# Nanobody substitutions at the interface with ribosomal protein eL33

The target was large ribosomal subunit protein eL33.

Target sequence: MEAVISNFRSGRHNQVTNQMILLIDGIDKKEKTKDLMGKKVTWKSPKGKELRGEIIRAHGNKGAVRARFETGMPGQSIGTKVIIK

Starting nanobody, numbered sequentially along the chain: QVQLVESGGGMVQPGGSLRLSCAASGFTFSYYVDSWVRRAPGKGPEWVSYIFSRTGRRLYADSVKGRFTISRDNAKNTLYLQMNSLKPEDTALYYCARIDMSGSNRSYWGQGTQVTVSS

Structure prediction before any mutation:
Amino acid sequence: MEAVISNFRSGRHNQVTNQMILLIDGIDKKEKTKDLMGKKVTWKSPKGKELRGEIIRAHGNKGAVRARFETGMPGQSIGTKVIIK
Amino acid sequence: QVQLVESGGGMVQPGGSLRLSCAASGFTFSYYVDSWVRRAPGKGPEWVSYIFSRTGRRLYADSVKGRFTISRDNAKNTLYLQMNSLKPEDTALYYCARIDMSGSNRSYWGQGTQVTVSS
């Protein structure tokens, strides 16, 4: 399934660059995110590089989720597609 | 060949309203997400709102929820952002963007339209 990266997660003092907020079409409530926990996410750069992560928790009550990536994510990833498997 | 063109920016008093438009042309893919992004002076980009082409579902950043409404007119191939109850912190350069959800991981951007909220 597809999702959009909407933002970096904010920390107390700075952005947490390896954690990203994902928006998923058709998932509009926190309750609908339960089955997504632990699923793998893949971001593919314009040059074909793949960065991998995993859904770790719900973000808010409206179906957004937080994903933790293995590495810090580039700023260009915001507003782009990821694949959830 | 593909193009997004924003319009409707300007100066407005706090509490005022503006409606931004984004005319799209030349796109061939049918599954996409349209969005509004703003960049305030000295800050990075902030994604304001999304609309999914497939379901029409709309999402908003908490900072604008209840004040802004995203919409799309498919006959005119135009995306809108109705901005009500504007605040000085809404001052920014507003871009529309289209995210290809069906093929390559590519986003397309307009040139932006300036919104300034001051008394």
């Amino acid at each position: 399934m597809e999702a959009v990266i909407s933002n970096f997660r904010s920390g107390r003092h700075n952005q947490v660059t390896n954690q990203m907020i994902l928006l998923i079409d058709g998932i509009d409530k926190k309750e609908k995110t339960k089955d997504l926990m632990g699923k793998k996410v893949t971001w593919k750069s314009p040059k074909g590089k793949e960065l991998r992560g995993e859904i770790i928790r719900a973000h808010g009550n409206k179906g957004a989720v937080r994903a933790r990536f293995e590495t810090g994510m580039p700023g260009q990833s915001i507003g782009t597609k990821v694949i959830i498997k | 060949q593909v193009q997004l063109v924003e319009s409707g920016g300007g100066m407005v008093q706090p509490g005022g309203s503006l409606r931004l438009s984004c005319a799209a042309s030349g796109f061939t893919f049918s599954y996409y997400v349209d969005s509004w992004v703003r960049r305030a002076p000295g800050k990075g980009p902030e994604w304001v709102s999304y609309i999914f082409s497939r379901t029409g579902r709309r999402l908003y950043a908490d900072s604008v929820k209840g004040r802004f409404t995203i919409s799309r007119d498919n006959a005119k191939n135009t995306l809108y952002l109705q901005m009500n109850s504007l605040k000085p912190e809404d001052t920014a350069l507003y871009y529309c963007a289209r995210i290809d959800m069906s093929g390559s991981n590519r986003s397309y951007w307009g040139q932006g339209t300036q919104v300034t909220v001051s008394s």

All structures and effects on binding were computed rather than measured, and are best read as a model's plausible estimates.

## The CDR2 and CDR3 contacts

The first mutant combined p.Tyr50Arg in CDR2 with p.Ser102Gly in CDR3, and predicted affinity fell relative to the starting design, which remained the incumbent. Binder Tyr50 had rested against target Val4, Ser6 and Leu23, whereas Ser102 only grazed target Lys81. The mutant could not be placed reliably. A charge on that largely nonpolar patch was a plausible cause, although the substitutions were not separated.

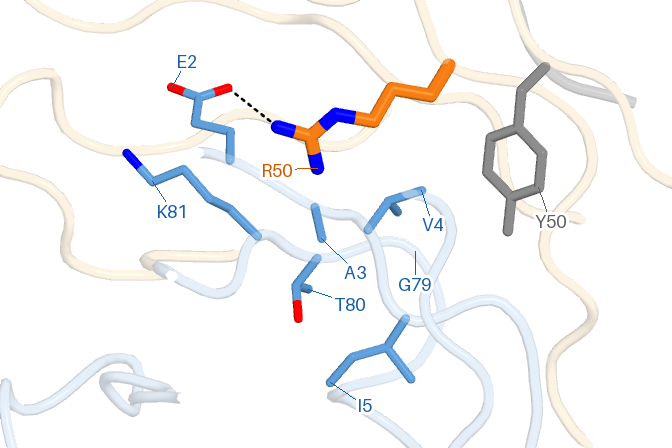
The p.Tyr50Arg site near target Val4, Ile5 and Gly79, with the old side chain in gray, the new one in orange and target residues in blue. Throughout, dashed lines are the polar contacts of just the one model drawn; the text counts only contacts that most of the models share.

In CDR3, p.Gly103Tyr left predicted affinity about the same and was not kept. The glycine backbone had hydrogen-bonded to target Lys81. Tyrosine only brushed that lysine, and binder Asn105 stopped packing against it, so these contacts appeared dispensable or compensated.

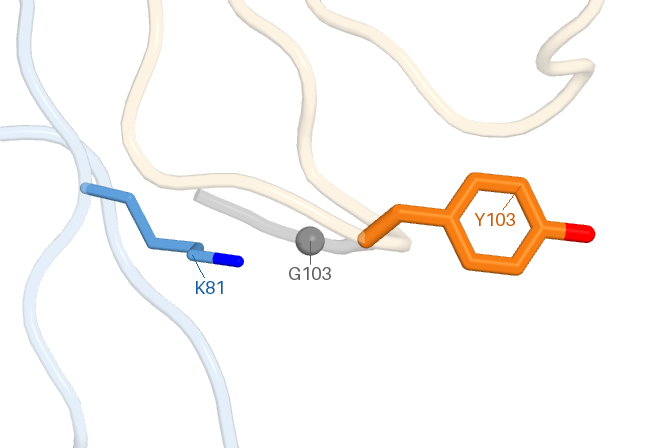
The p.Gly103Tyr site beside target Lys81.

The CDR2 substitution p.Thr55Asn was computed to be unfavorable. Threonine had both hydrogen-bonded to and packed against target Asp25, and no dependable pose emerged with asparagine. Asparagine can also donate hydrogen bonds, so the compact, branched shape of threonine may have mattered.

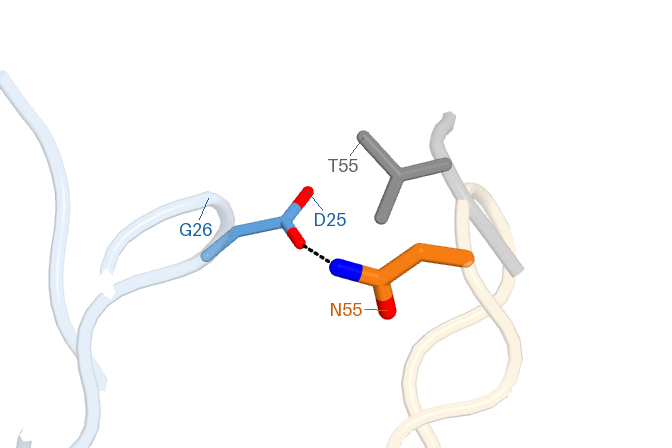
The p.Thr55Asn site with target Asp25 and Gly26.

Together, p.Tyr50Gln and p.Met101Asn were expected to reduce affinity. Binder Tyr50 had covered the patch around target Leu23, and Met101 had lain across target Glu2, Ala3, Val4 and Lys81. The new binding mode was uncertain. Two smaller, polar amides probably offered too little nonpolar surface, but neither could be blamed individually.

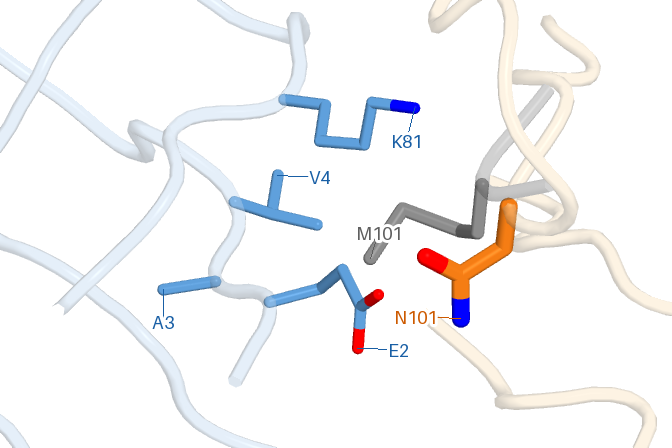
The p.Met101Asn site, overlaid on the incumbent's pose, with target Glu2, Ala3, Val4 and Lys81.

Predicted affinity fell with p.Ser107Gly. The binder's serine had hydrogen-bonded to the backbone of target Gly79, and the mutant had no well-defined placement. Losing the hydroxyl, making CDR3 more flexible, or both could have been responsible.

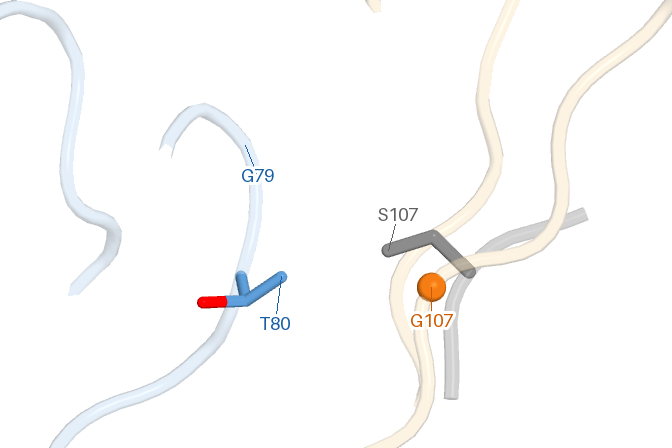
The p.Ser107Gly site with target Gly79 and Thr80.

A mutant carrying p.Met101Lys and p.Gly103Trp was computed to be unfavorable. Both original residues had contacted target Lys81, methionine by packing and glycine through its backbone. The new contacts could not be assigned. A positive charge near that lysine, or a bulky ring in the loop, may have disturbed the fit.

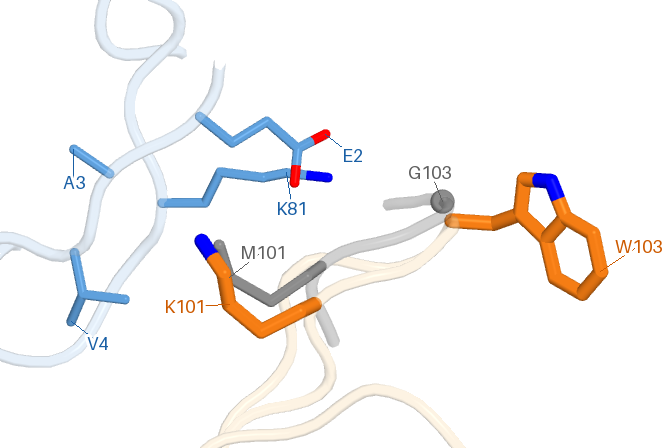
The p.Met101Lys and p.Gly103Trp sites with target Glu2, Ala3, Val4 and Lys81.

Pairing p.Asn105Gln with p.Ser107Gly lowered predicted affinity. Binder Asn105 had hydrogen-bonded to the backbones of target Lys44 and Lys81, an arrangement a longer amide might not preserve. However, the mutant's pose was unreliable and p.Ser107Gly had been unfavorable alone, so the glutamine's effect remained unknown.

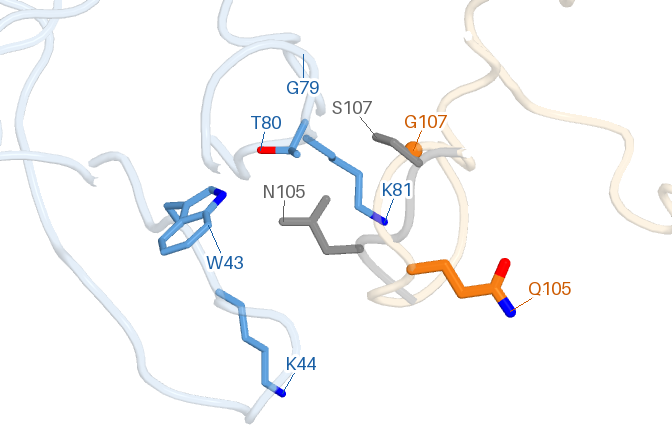
The p.Asn105Gln and p.Ser107Gly sites, overlaid on the incumbent's pose, with target Lys44, Gly79 and Lys81.

The substitution p.Ser102Asp was computed to be neutral and was not retained. Like serine, aspartate made only glancing contact with target Lys81, apparently too little to benefit from the opposite charge.

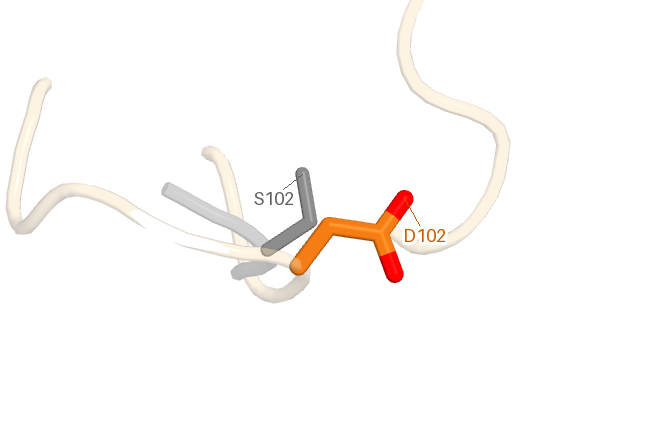
The p.Ser102Asp site, with no target residue close enough to be drawn.

## Around target Val4 and Leu23

In CDR2, p.Phe52His was expected to reduce affinity. Phenylalanine had lain against target Leu23, Ile24 and Asp25, whereas the histidine mutant could not be positioned with confidence. Its smaller, more polar ring was probably a poorer partner for the aliphatic part of this surface.

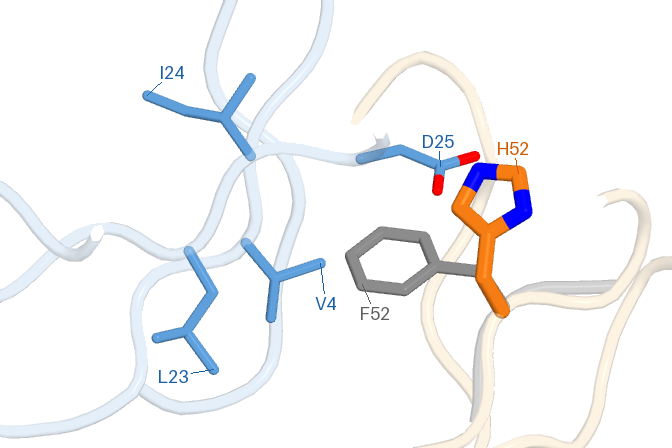
The p.Phe52His site, overlaid on the incumbent's pose, with target Val4, Leu23, Ile24 and Asp25.

With p.Ile99Thr in CDR3, predicted affinity held steady and the incumbent stayed. Isoleucine had touched target Val4, Gly79 and Thr80. Threonine kept the Thr80 contact and hydrogen-bonded to the Gly79 backbone, while binder Tyr50 gained a bond to the backbone of target Ile5. These gains may have been offset as binder Val33 lost contact with target Val4, and binder Trp47 with target Ile78 and Gly79.

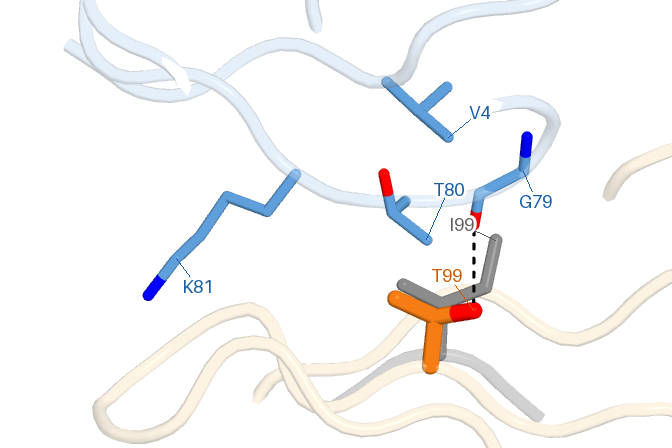
The p.Ile99Thr site with target Val4, Gly79 and Thr80.

The combination of p.Tyr31Asn in CDR1 and p.Tyr50Phe made little difference to predicted affinity and was not adopted. Binder residue 31 lost its marginal contact with target Glu2 and Asp25. Phe50 kept tyrosine's packing partners and added target Gly79, while contacts shifted around binder Trp47 and CDR3. This suggested that the ring at position 50 mattered more than its hydroxyl.

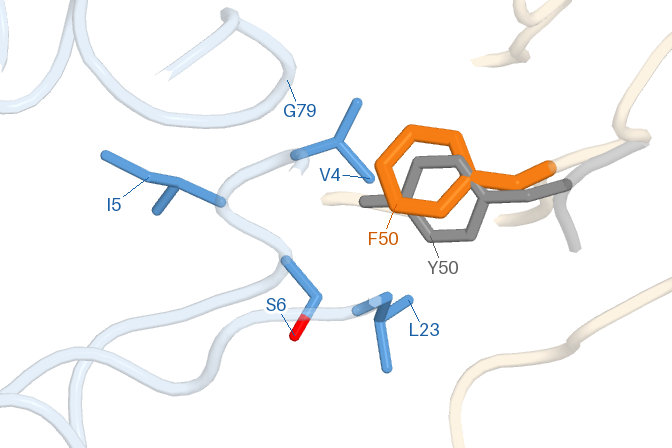
The p.Tyr50Phe site with target Val4, Ser6, Leu23 and Gly79.

## The target's Ile24–Asp28 loop and neighboring strands

The CDR2 substitution p.Arg57Gln was expected to enhance affinity greatly, and this mutant became the incumbent. Arginine had hydrogen-bonded to the backbones of target Ile27 and Lys62 and leaned on target Asp28. Glutamine instead bonded to the backbones of the adjacent target residues Gly26 and Ile27. The shorter, neutral amide probably matched this loop better, and may also have avoided repulsion from target Lys62. Elsewhere, binder Tyr50 gained a hydrogen bond to the backbone of target Ser6, and target Val4 gained contact with binder Phe52 while losing it with Ile99.

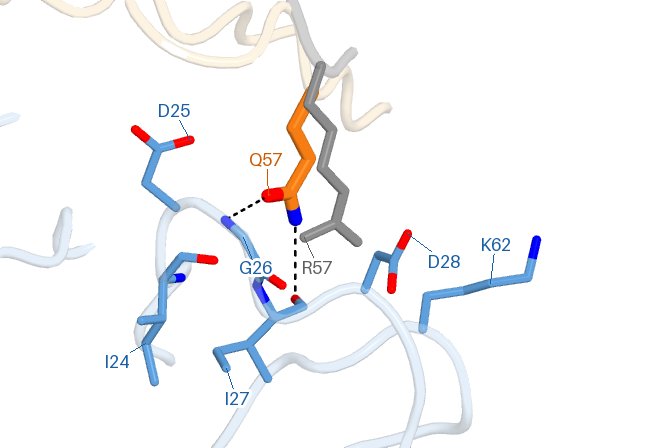
The p.Arg57Gln site with target Gly26, Ile27, Asp28 and Lys62.

On this background, p.Tyr50Trp raised predicted affinity and was carried forward. Tryptophan stayed against target Ser6 and Leu23 but gave up tyrosine's contact with Val4 and its hydrogen bond to Ser6. The contacts alone did not explain the gain, although the broader ring may have covered the patch more snugly.

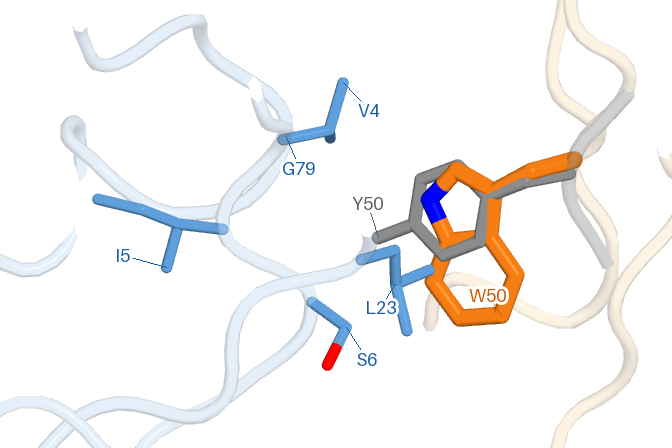
The p.Tyr50Trp site with target Val4, Ser6 and Leu23.

## The target's Gly79–Lys81 strand and Leu23 patch

Adding p.Leu59Val and p.Ile99Thr together was computed to be favorable, and both entered the incumbent. In CDR2, valine preserved leucine's contact with target Leu23. Binder Thr99 stayed against target Thr80 and hydrogen-bonded to the Gly79 backbone, while a backbone hydrogen bond from binder Met101 to target Lys81 disappeared. Because p.Ile99Thr had been tested alone only on a different background, the gain could not be assigned to either substitution.

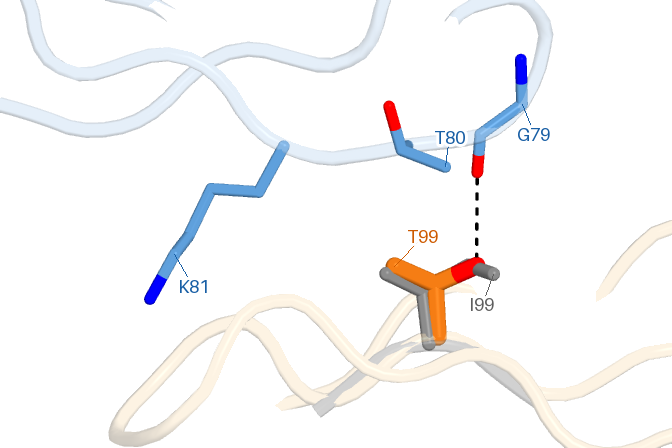
The p.Ile99Thr site with target Gly79, Thr80 and Lys81.

Predicted affinity was essentially unchanged by p.Thr99Val, so threonine stayed. Valine, similar in shape but lacking the hydroxyl, kept the contact with target Thr80 and lost the bond to Gly79. That hydrogen bond therefore seemed to contribute little.

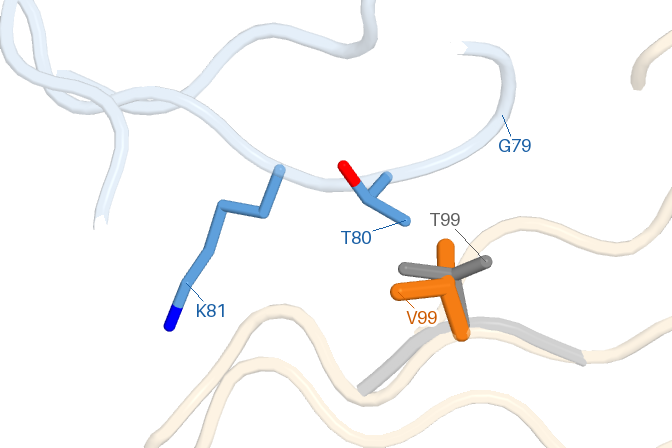
The p.Thr99Val site with target Gly79, Thr80 and Lys81.

When p.Trp50Tyr was combined with p.Asn105Gly, predicted affinity fell sharply. Tyrosine regained target Val4 and hydrogen-bonded to the backbones of target Ile5 and Ser6, and binder Ser107 bonded to target Gly79. Glycine made only a backbone-to-backbone bond with target Lys81, where asparagine had packed on that residue and bridged its backbone to that of Lys44. Tyrosine had already ranked below tryptophan, and losing the bridge may have added to the cost.

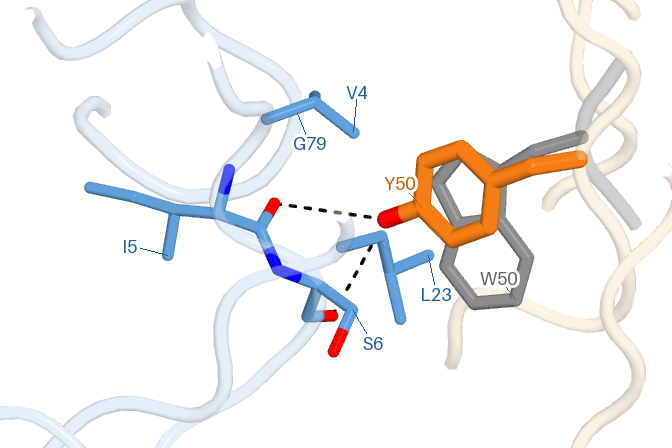
The p.Trp50Tyr site with target Val4, Ile5, Ser6 and Leu23.

Tested on the current incumbent, p.Ser102Asp was again computed to be neutral and was set aside. The residue still only skimmed target Lys81. Binder Arg54 gained a salt bridge with target Glu2, the Met101 backbone bonded to target Lys81, and Phe52 lost contact with target Ile24, with no apparent net benefit.

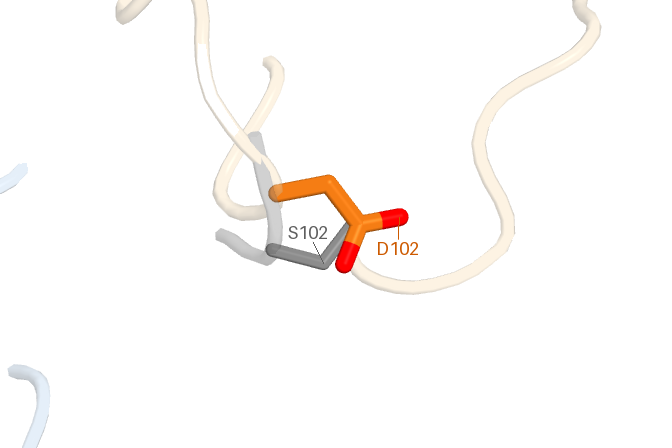
The p.Ser102Asp site, with no target residue within drawing distance.

The single substitution p.Trp50Leu was expected to reduce affinity substantially. Leucine touched target Val4 and Leu23 but no longer Ser6. Binder Trp47 shifted from target Ile78 and Gly79 to Ser6, and binder Tyr31 stopped packing against target Asp25. New contacts from binder Val33 to target Val4 and from binder Pro45 to target Gly75 evidently did not compensate. Position 50 appeared to need a broad aromatic face as well as hydrophobicity.

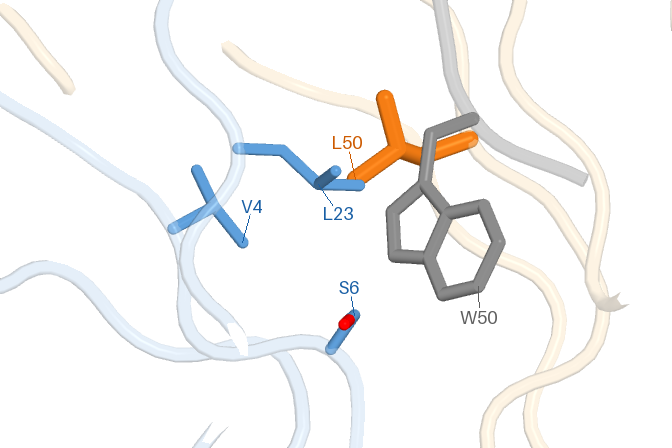
The p.Trp50Leu site with target Val4, Ser6 and Leu23.

The CDR3 pair p.Thr99Arg and p.Ser107Leu was computed to be strongly unfavorable. Arginine still touched target Thr80 but lacked threonine's bond to Gly79, and leucine lost serine's faint contact with both. The nanobody also adopted a different pose, possibly because one or both larger side chains did not fit beside this strand.

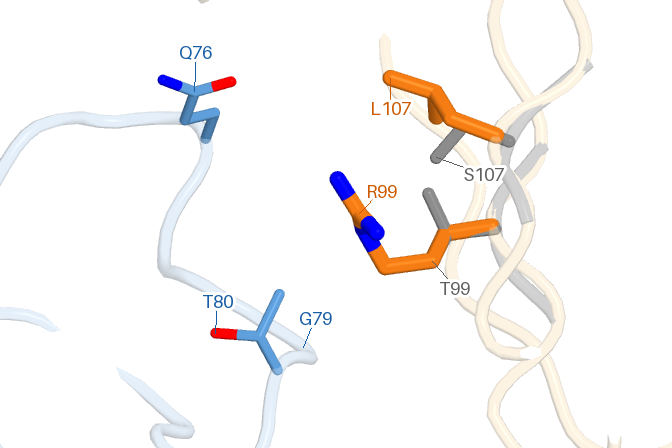
The p.Thr99Arg and p.Ser107Leu sites, with the incumbent overlaid on the new pose, near target Gln76, Gly79 and Thr80.

## The interface as a whole

The best design carried p.Tyr50Trp, p.Arg57Gln, p.Leu59Val and p.Ile99Thr. Its predicted affinity was far above that of the start, and its interface was modelled with confidence.

Final sequence: QVQLVESGGGMVQPGGSLRLSCAASGFTFSYYVDSWVRRAPGKGPEWVSWIFSRTGQRVYADSVKGRFTISRDNAKNTLYLQMNSLKPEDTALYYCARTDMSGSNRSYWGQGTQVTVSS

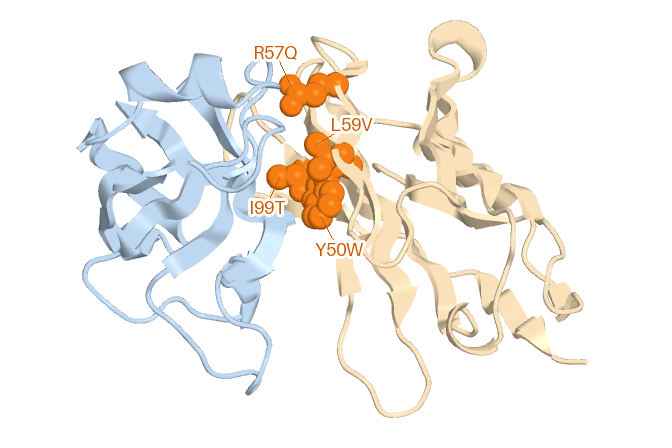
The final complex, with the target in pale blue, the binder in pale orange and side chains that differ from the start as orange spheres.

The predictions favored nonpolar cover around target Leu23: a large aromatic at binder position 50, preferably tryptophan, phenylalanine at 52 and an aliphatic residue at 59. At the target's Asp25–Ile27 loop they favored neutral hydrogen-bonding side chains, notably Gln57 and Thr55, with binder Tyr31 also bonding to target Asp25.

Along target Ile78–Lys81, the preferred design kept framework Trp47 and CDR3 residues Met101 and Asn105, although none of these was tested alone. A β-branched residue, polar or not, suited binder position 99, while 102 tolerated aspartate and 103 tolerated tyrosine.

The predictions argued against leucine at binder position 50, histidine at 52, asparagine at 55, arginine at 57 and glycine at 107. On the weaker evidence of paired substitutions, they also disfavored polar, nonaromatic replacements at 50 and 101, replacing Asn105, and long or bulky side chains at 99 and 107.